Editing a helical minibinder against a polyketide cyclase

A histidine on a strand, with leucines and a phenylalanine nearby, marks this site on a polyketide cyclase from Planctomycetota. Its ring offers both a flat packing surface and nitrogens for hydrogen bonding.

Target sequence: MSKQNLQVSVSIDRDPDDVIRFIADLRNRMKYLQSLKGVSNIQGDPGQVTKSWDWKWDLLGHEFSGTAKTIHYAPGRRYSFATEGGIKSQFTYNAEPDGTGTKLSVEVEAEIPEELAGIEGLDQLLAGVQEKGQQSMQKLKSLLESSS

Starting binder, 68 residues: STEEVVEDFSREADILLKAFKSGEISYEEAIKRLIAAVLDKATDEEILNKLKPLIKEFLEEIKEAKNQ

Predicted complex (target, then binder):
Amino acid sequence: MSKQNLQVSVSIDRDPDDVIRFIADLRNRMKYLQSLKGVSNIQGDPGQVTKSWDWKWDLLGHEFSGTAKTIHYAPGRRYSFATEGGIKSQFTYNAEPDGTGTKLSVEVEAEIPEELAGIEGLDQLLAGVQEKGQQSMQKLKSLLESSS
Amino acid sequence: STEEVVEDFSREADILLKAFKSGEISYEEAIKRLIAAVLDKATDEEILNKLKPLIKEFLEEIKEAKNQ
Repeated sequence: MSKQNLQVSVSIDRDPDDVIRFIADLRNRMKYLQSLKGVSNIQGDPGQVTKSWDWKWDLLGHEFSGTAKTIHYAPGRRYSFATEGGIKSQFTYNAEPDGTGTKLSVEVEAEIPEELAGIEGLDQLLAGVQEKGQQSMQKLKSLLESSS
Repeated sequence: STEEVVEDFSREADILLKAFKSGEISYEEAIKRLIAAVLDKATDEEILNKLKPLIKEFLEEIKEAKNQ
């Protein structure tokens, strides 16, 4: 297996506590992640961060299915979860204060088969995933900045 | 099953190769779609090991077709 890393950053004119709370709430995720096609089997205690869920994701017409679990939740600072099924990955959202707002970074660490690591075209696929990630973070920014 | 996943991948790879040969999709698009199919189907080592020869065959065939 080969590790691939993607990173996206966005500035959001909202308090870091609000940003991380919004991201950690699974009910919001499909509002800004267009490739996320469904969530189900949601586990967790009421009023607490979601512990685990099942998901469906679209990439170039392929629907990936798998499971996810929350790894770490630090209000106002960090939210992280790991996925299995399709691609084994870890998502980490980091929030830093930026004046009265937030500098949000999203890091994705994914494990891909070694047989793909050297294939011509992988870089273009990853660039497309990066671009969609940037678009999703701009939508997240819009949702947070327009809500009250 | 594992066998069903491998057969589905083989069918998709054949479709992609035909689409490239007919000019319906570009070489780059065919490669991207094959990569996505591998990532979708290769959910464990057993399946991946069975896909390896199919991936190799596809890459050889599409490269040969590109050079014509």

The histidine is target His62, met by binder Glu12 and Asp40. The binder's second helix lays Ile35 and Leu39 against a hydrophobic patch including target Phe64, Leu116 and Leu125, while its third helix reaches target Pro113, Glu115 and Ile119.

All structures and binding outcomes here are computed, and none is measured. Each mutant is built on the running best, initially the starting binder, and compared with it.

1. D40Q is predicted to bind better and becomes the running best. On the second helix, binder Asp40 rests against target His62 and Phe64. Glutamine keeps both contacts and adds a hydrogen bond to the backbone of target Glu63. Its longer, neutral side chain probably suits a strand that already carries an acidic residue.

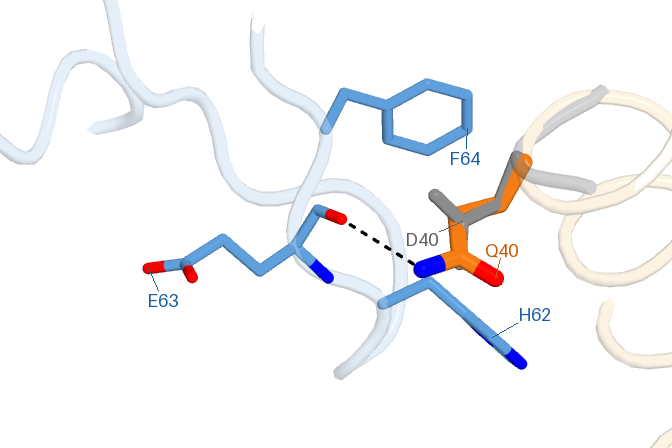
D40Q, with the old side chain in gray, the new one in orange, and target His62, Glu63 and Phe64 in blue. Here and below, any dashes link polar atoms that lie close in one sampled model; the text counts only contacts that most of the models share.

2. R33H outperforms the running best in silico and is carried forward. Binder Arg33, on the second helix, only grazes target Leu60 and His62, whereas histidine settles against Leu60. A compact ring may fit this spot better than a long, charged chain, even though binder Glu28 loses its hydrogen bond to target Gln124.

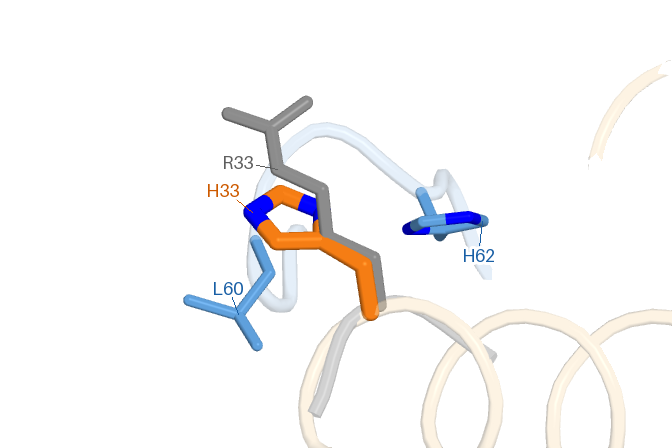
R33H beside target Leu60 and His62.

3. H33I with L48Y is predicted to bind far worse. On the third helix, tyrosine keeps binder Leu48's contact with target Pro113, reaches Met1, and hydrogen-bonds to Glu115 and the Glu114 backbone. Binder Ile33, however, loses target Leu60, and binder Lys32 leaves target Gln124 and Leu125. Gains at one end of an interface can come with losses at the other, though neither edit can be blamed alone.

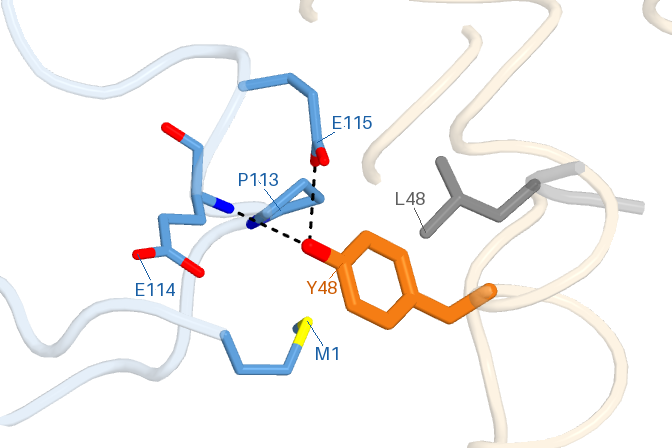
L48Y with target Met1, Pro113, Glu114 and Glu115.

4. With K32V and E61K, the mutant is less likely to bind, by the model. Valine retains the contacts of second-helix Lys32 with target Gln124 and Leu125 and adds Gly121. Binder position 61, on the third helix, has no lasting contact either way. Binder Glu28 now lies near target Glu120, so repulsion between the acids may contribute.

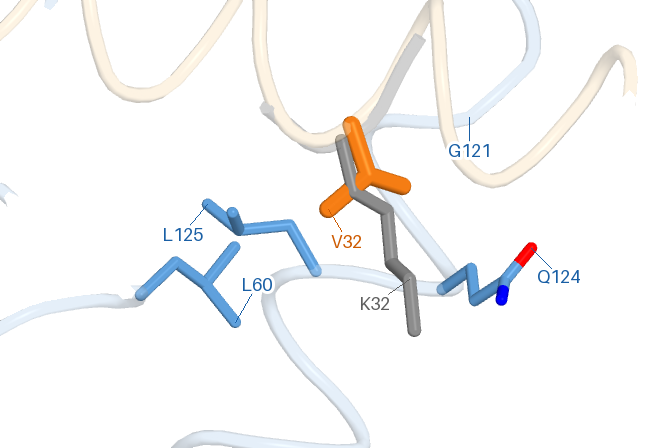
K32V near target Leu60, Gly121, Gln124 and Leu125.

5. A36L, N49K and K56L together underperform in silico. Binder Ala36, on the second helix, touches target Leu59, Leu60 and His62, and leucine extends this to Phe64 and Leu125. Binder Glu12 stops packing against His62, while third-helix positions 49 and 56 make no steady contact before or after. These contacts do not single out a cause.

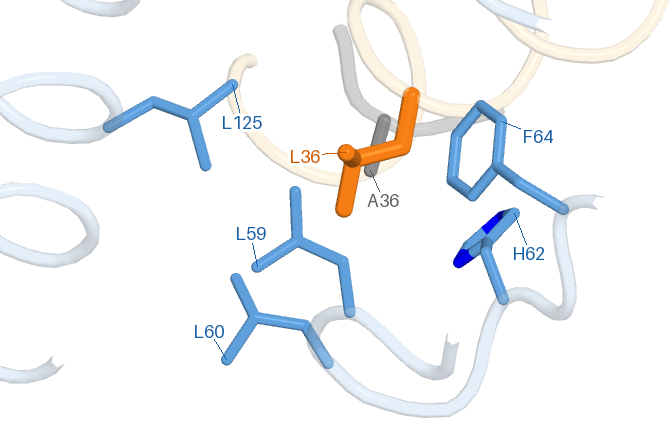
A36L among target Leu59, Leu60, His62, Phe64 and Leu125.

6. L39Q leaves predicted binding about the same and is not kept. Binder Leu39 nestles among target Phe64, Ile87, Ile112 and Leu116. Glutamine instead meets target Met1 and Lys88 and hydrogen-bonds to the backbones of Lys88 and Glu111. The binder shifts, bringing its first-helix Ile15 and Leu16 onto the target while shedding some second-helix contacts. The tie seems to reflect a different way of docking.

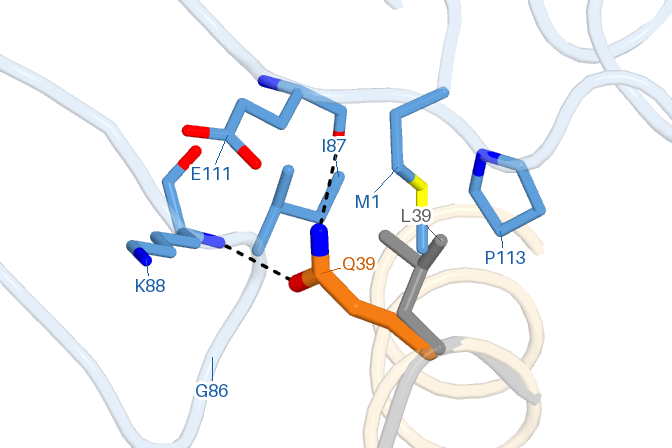
L39Q, with the old binder laid onto the new pose, near target Met1, Ile87, Lys88 and Glu111.

7. The mutant carrying E12K and I35L is predicted to bind worse. On the first helix, lysine gives up Glu12's hydrogen bond to target His62 and scarcely reaches the ring. Leucine at binder position 35 trades target Leu125 for Ile119, and binder Ala36 loses target Leu60. Either the missing bond or the altered side-chain branching could be responsible.

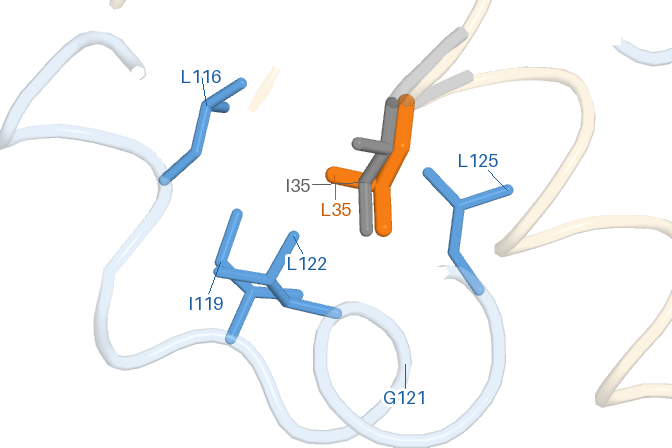
I35L with target Leu116, Ile119, Gly121, Leu122 and Leu125.

8. K32M plus L39V underperforms the running best in silico. Binder Met32 keeps target Leu125 but loses Gln124. Binder Val39 holds target Phe64 and Ile87 and adds Gly86, but no longer meets Ile112 or Leu116. Valine may be too short to span the patch, although its effect is not isolated.

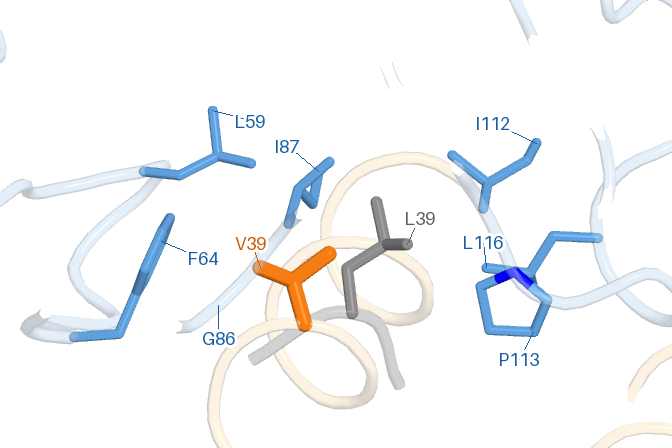
L39V amid target Phe64, Gly86, Ile87, Ile112 and Leu116.

9. V5T, K32V and L48M give a mutant about as likely to bind, by the model, so the running best stands. Binder position 5, on the first helix, stays out of the interface. Val32 adds target Leu60 to the lysine's contacts, Met48 adds target Glu115 to the leucine's, and binder Tyr27 gains a hydrogen bond to target Glu120. Extra contacts need not improve a prediction.

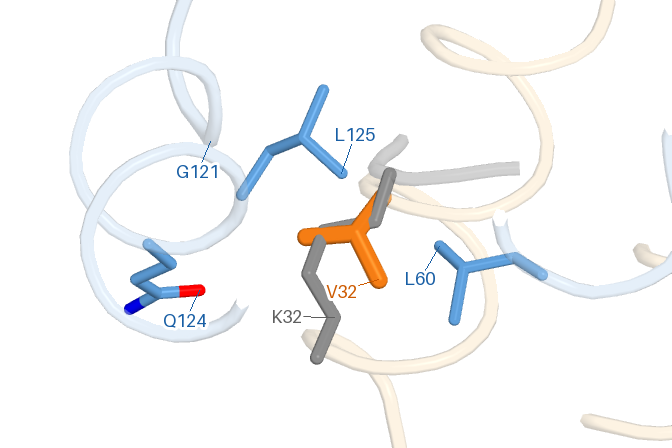
K32V alongside target Leu60, Gly121, Gln124 and Leu125.

10. Combining K32E, V38E and K52Y makes the mutant far less likely to bind, by the model. Beforehand, binder Lys32 lies against target Gln124 and Leu125, Val38 covers target Leu116, and Lys52 forms a salt bridge with target Glu115. The mutant cannot be placed reliably, so its contacts are unknown. Putting acids against leucines and removing a salt bridge are both plausible costs.

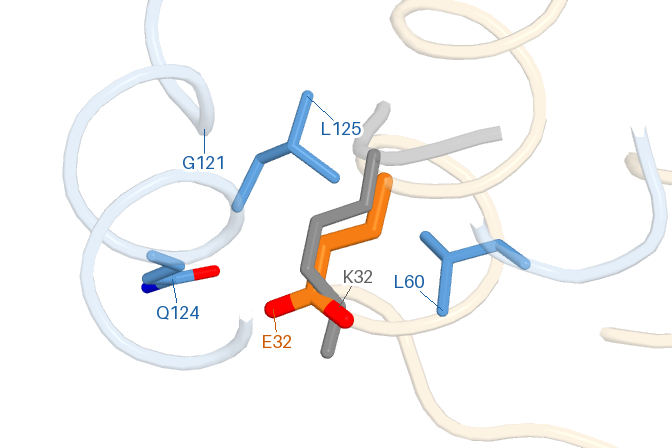
K32E with target Leu60, Gly121, Gln124 and Leu125.

11. I31M, A36L and L48M are together predicted to bind better, and all enter the running best. Second-helix Ile31 only brushes target Ile119 and Gly121, whereas methionine lies against Ile119 and Glu120. Binder Leu36 again adds target Phe64 and Leu125, Met48 adds target Glu115, and Tyr27 hydrogen-bonds to target Glu120. Flexible methionines may suit the edges of the site, but the credit belongs to the combination.

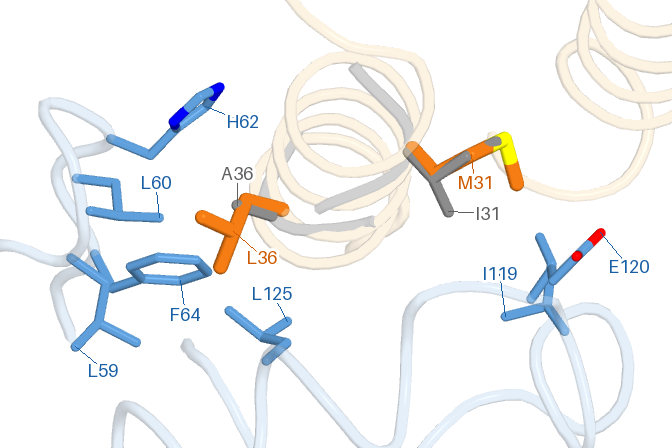
A36L and I31M with target Leu60, His62, Phe64, Ile119, Glu120 and Leu125.

12. Q40R performs about equally in silico, and glutamine stays. Arginine preserves the packing against target His62 and Phe64 but swaps the Glu63 backbone bond for one to His62. Binder His33 also gains a hydrogen bond to that histidine, while binder Glu12 loses its own. The exchanges appear to cancel.

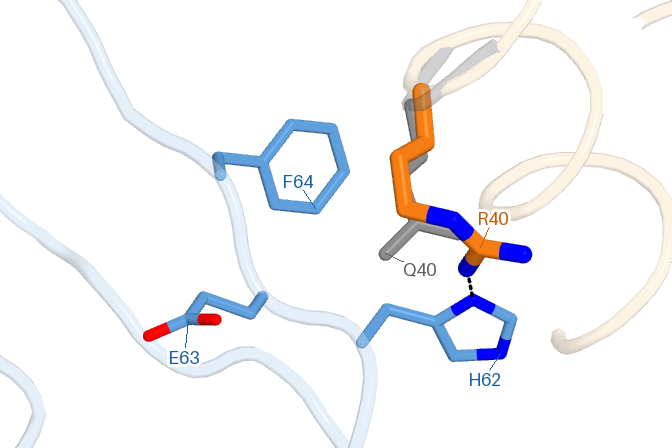
Q40R beside target His62, Glu63 and Phe64.

13. With L36A and L59Q, the mutant is more likely to bind, by the model, and becomes the running best. Restoring binder Ala36 gives up target Phe64 and Leu125, while neighboring Ala37 gains target His62. On the third helix, binder Gln59 touches target Ile119 as the leucine did. Alanine may let the helix sit closer, or glutamine may suit a partly exposed position; the two effects are not separated.

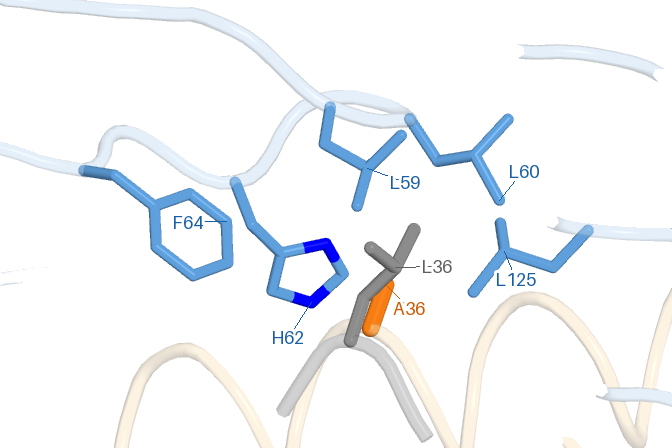
L36A among target Leu59, Leu60, His62, Phe64 and Leu125.

14. K56L alone is predicted to bind worse. Neither side chain makes a lasting target contact, yet binder Met31 and Gln59 both lose target Ile119. The effect is presumably indirect, and it may also have contributed in mutant 5.

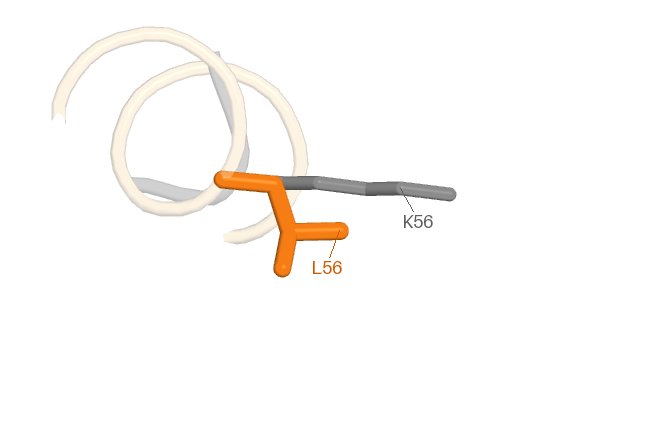
K56L, with no target residue close enough to draw.

15. N49K alone makes little difference in silico and is set aside. Binder position 49 remains outside the interface. Binder Lys52 loses its salt bridge to target Glu115, which suggests that this pairing is not essential.

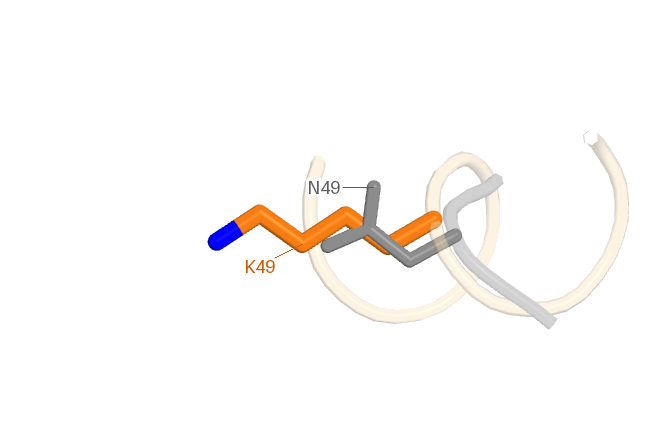
N49K, with no target residue near enough to show.

16. M31W, L39A and Q40M underperform by a wide margin in silico. Binder Trp31 keeps the methionine's partners, but Ala39 touches only target Ile87, where leucine reached Phe64, Ile112, Pro113 and Leu116. Binder Met40 retains target Phe64 while losing His62 and the Glu63 backbone bond. A hollowed hydrophobic center and a lost polar anchor are likely causes, in unknown proportions.

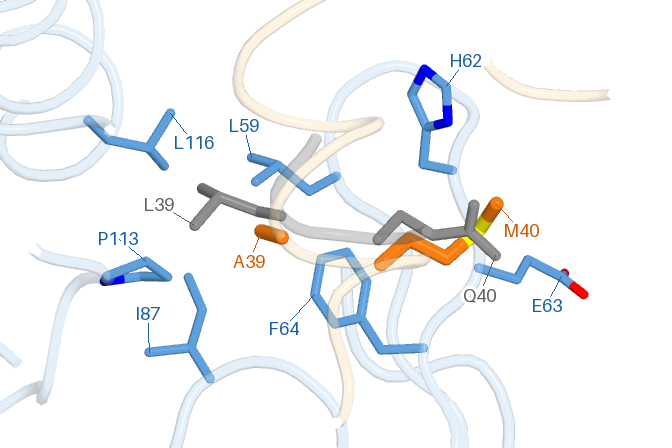
L39A and Q40M near target His62, Glu63, Phe64, Ile87, Pro113 and Leu116.

The overall best is mutant 13, which carries I31M, R33H, D40Q, L48M and L59Q. It is predicted to bind far better than the starting binder, with a confidently modelled interface.

Final binder: STEEVVEDFSREADILLKAFKSGEISYEEAMKHLIAAVLQKATDEEIMNKLKPLIKEFQEEIKEAKNQ

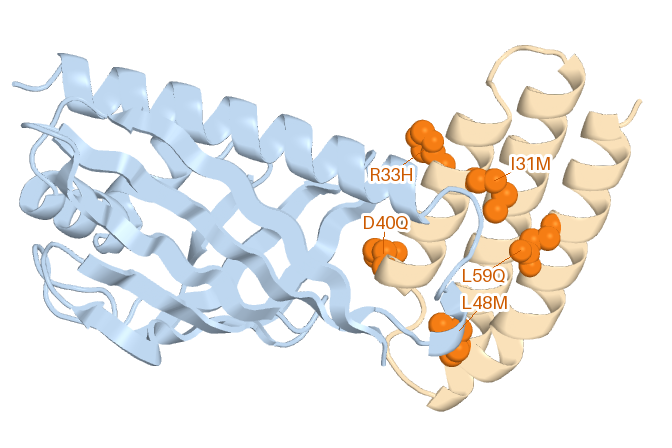
The final complex, with the target in pale blue, the binder in pale orange, and side chains that differ from the start as orange spheres.

The predictions favor a second helix that presents Ile35, Val38 and Leu39 to the target's hydrophobic patch, with alanine sufficient at binder position 36. The clearest gains, each from a single edit, come from binder Gln40, whose amide reaches the target Glu63 backbone, and binder His33, whose ring meets target Leu60. At the rim, the favored design has Met31 and Gln59 against target Ile119 and Met48 against target Pro113 and Glu115, choices supported only in combination. Binder Glu12 and Tyr27 supply hydrogen bonds to target His62 and Glu120, respectively.

The predictions disfavor leucine at binder position 56, although it lies outside the interface. On the weaker evidence of combined edits, they also argue against shortening binder Leu39, placing acids at positions 32 and 38, and pairing Ile33 with Tyr48 or Lys12 with Leu35.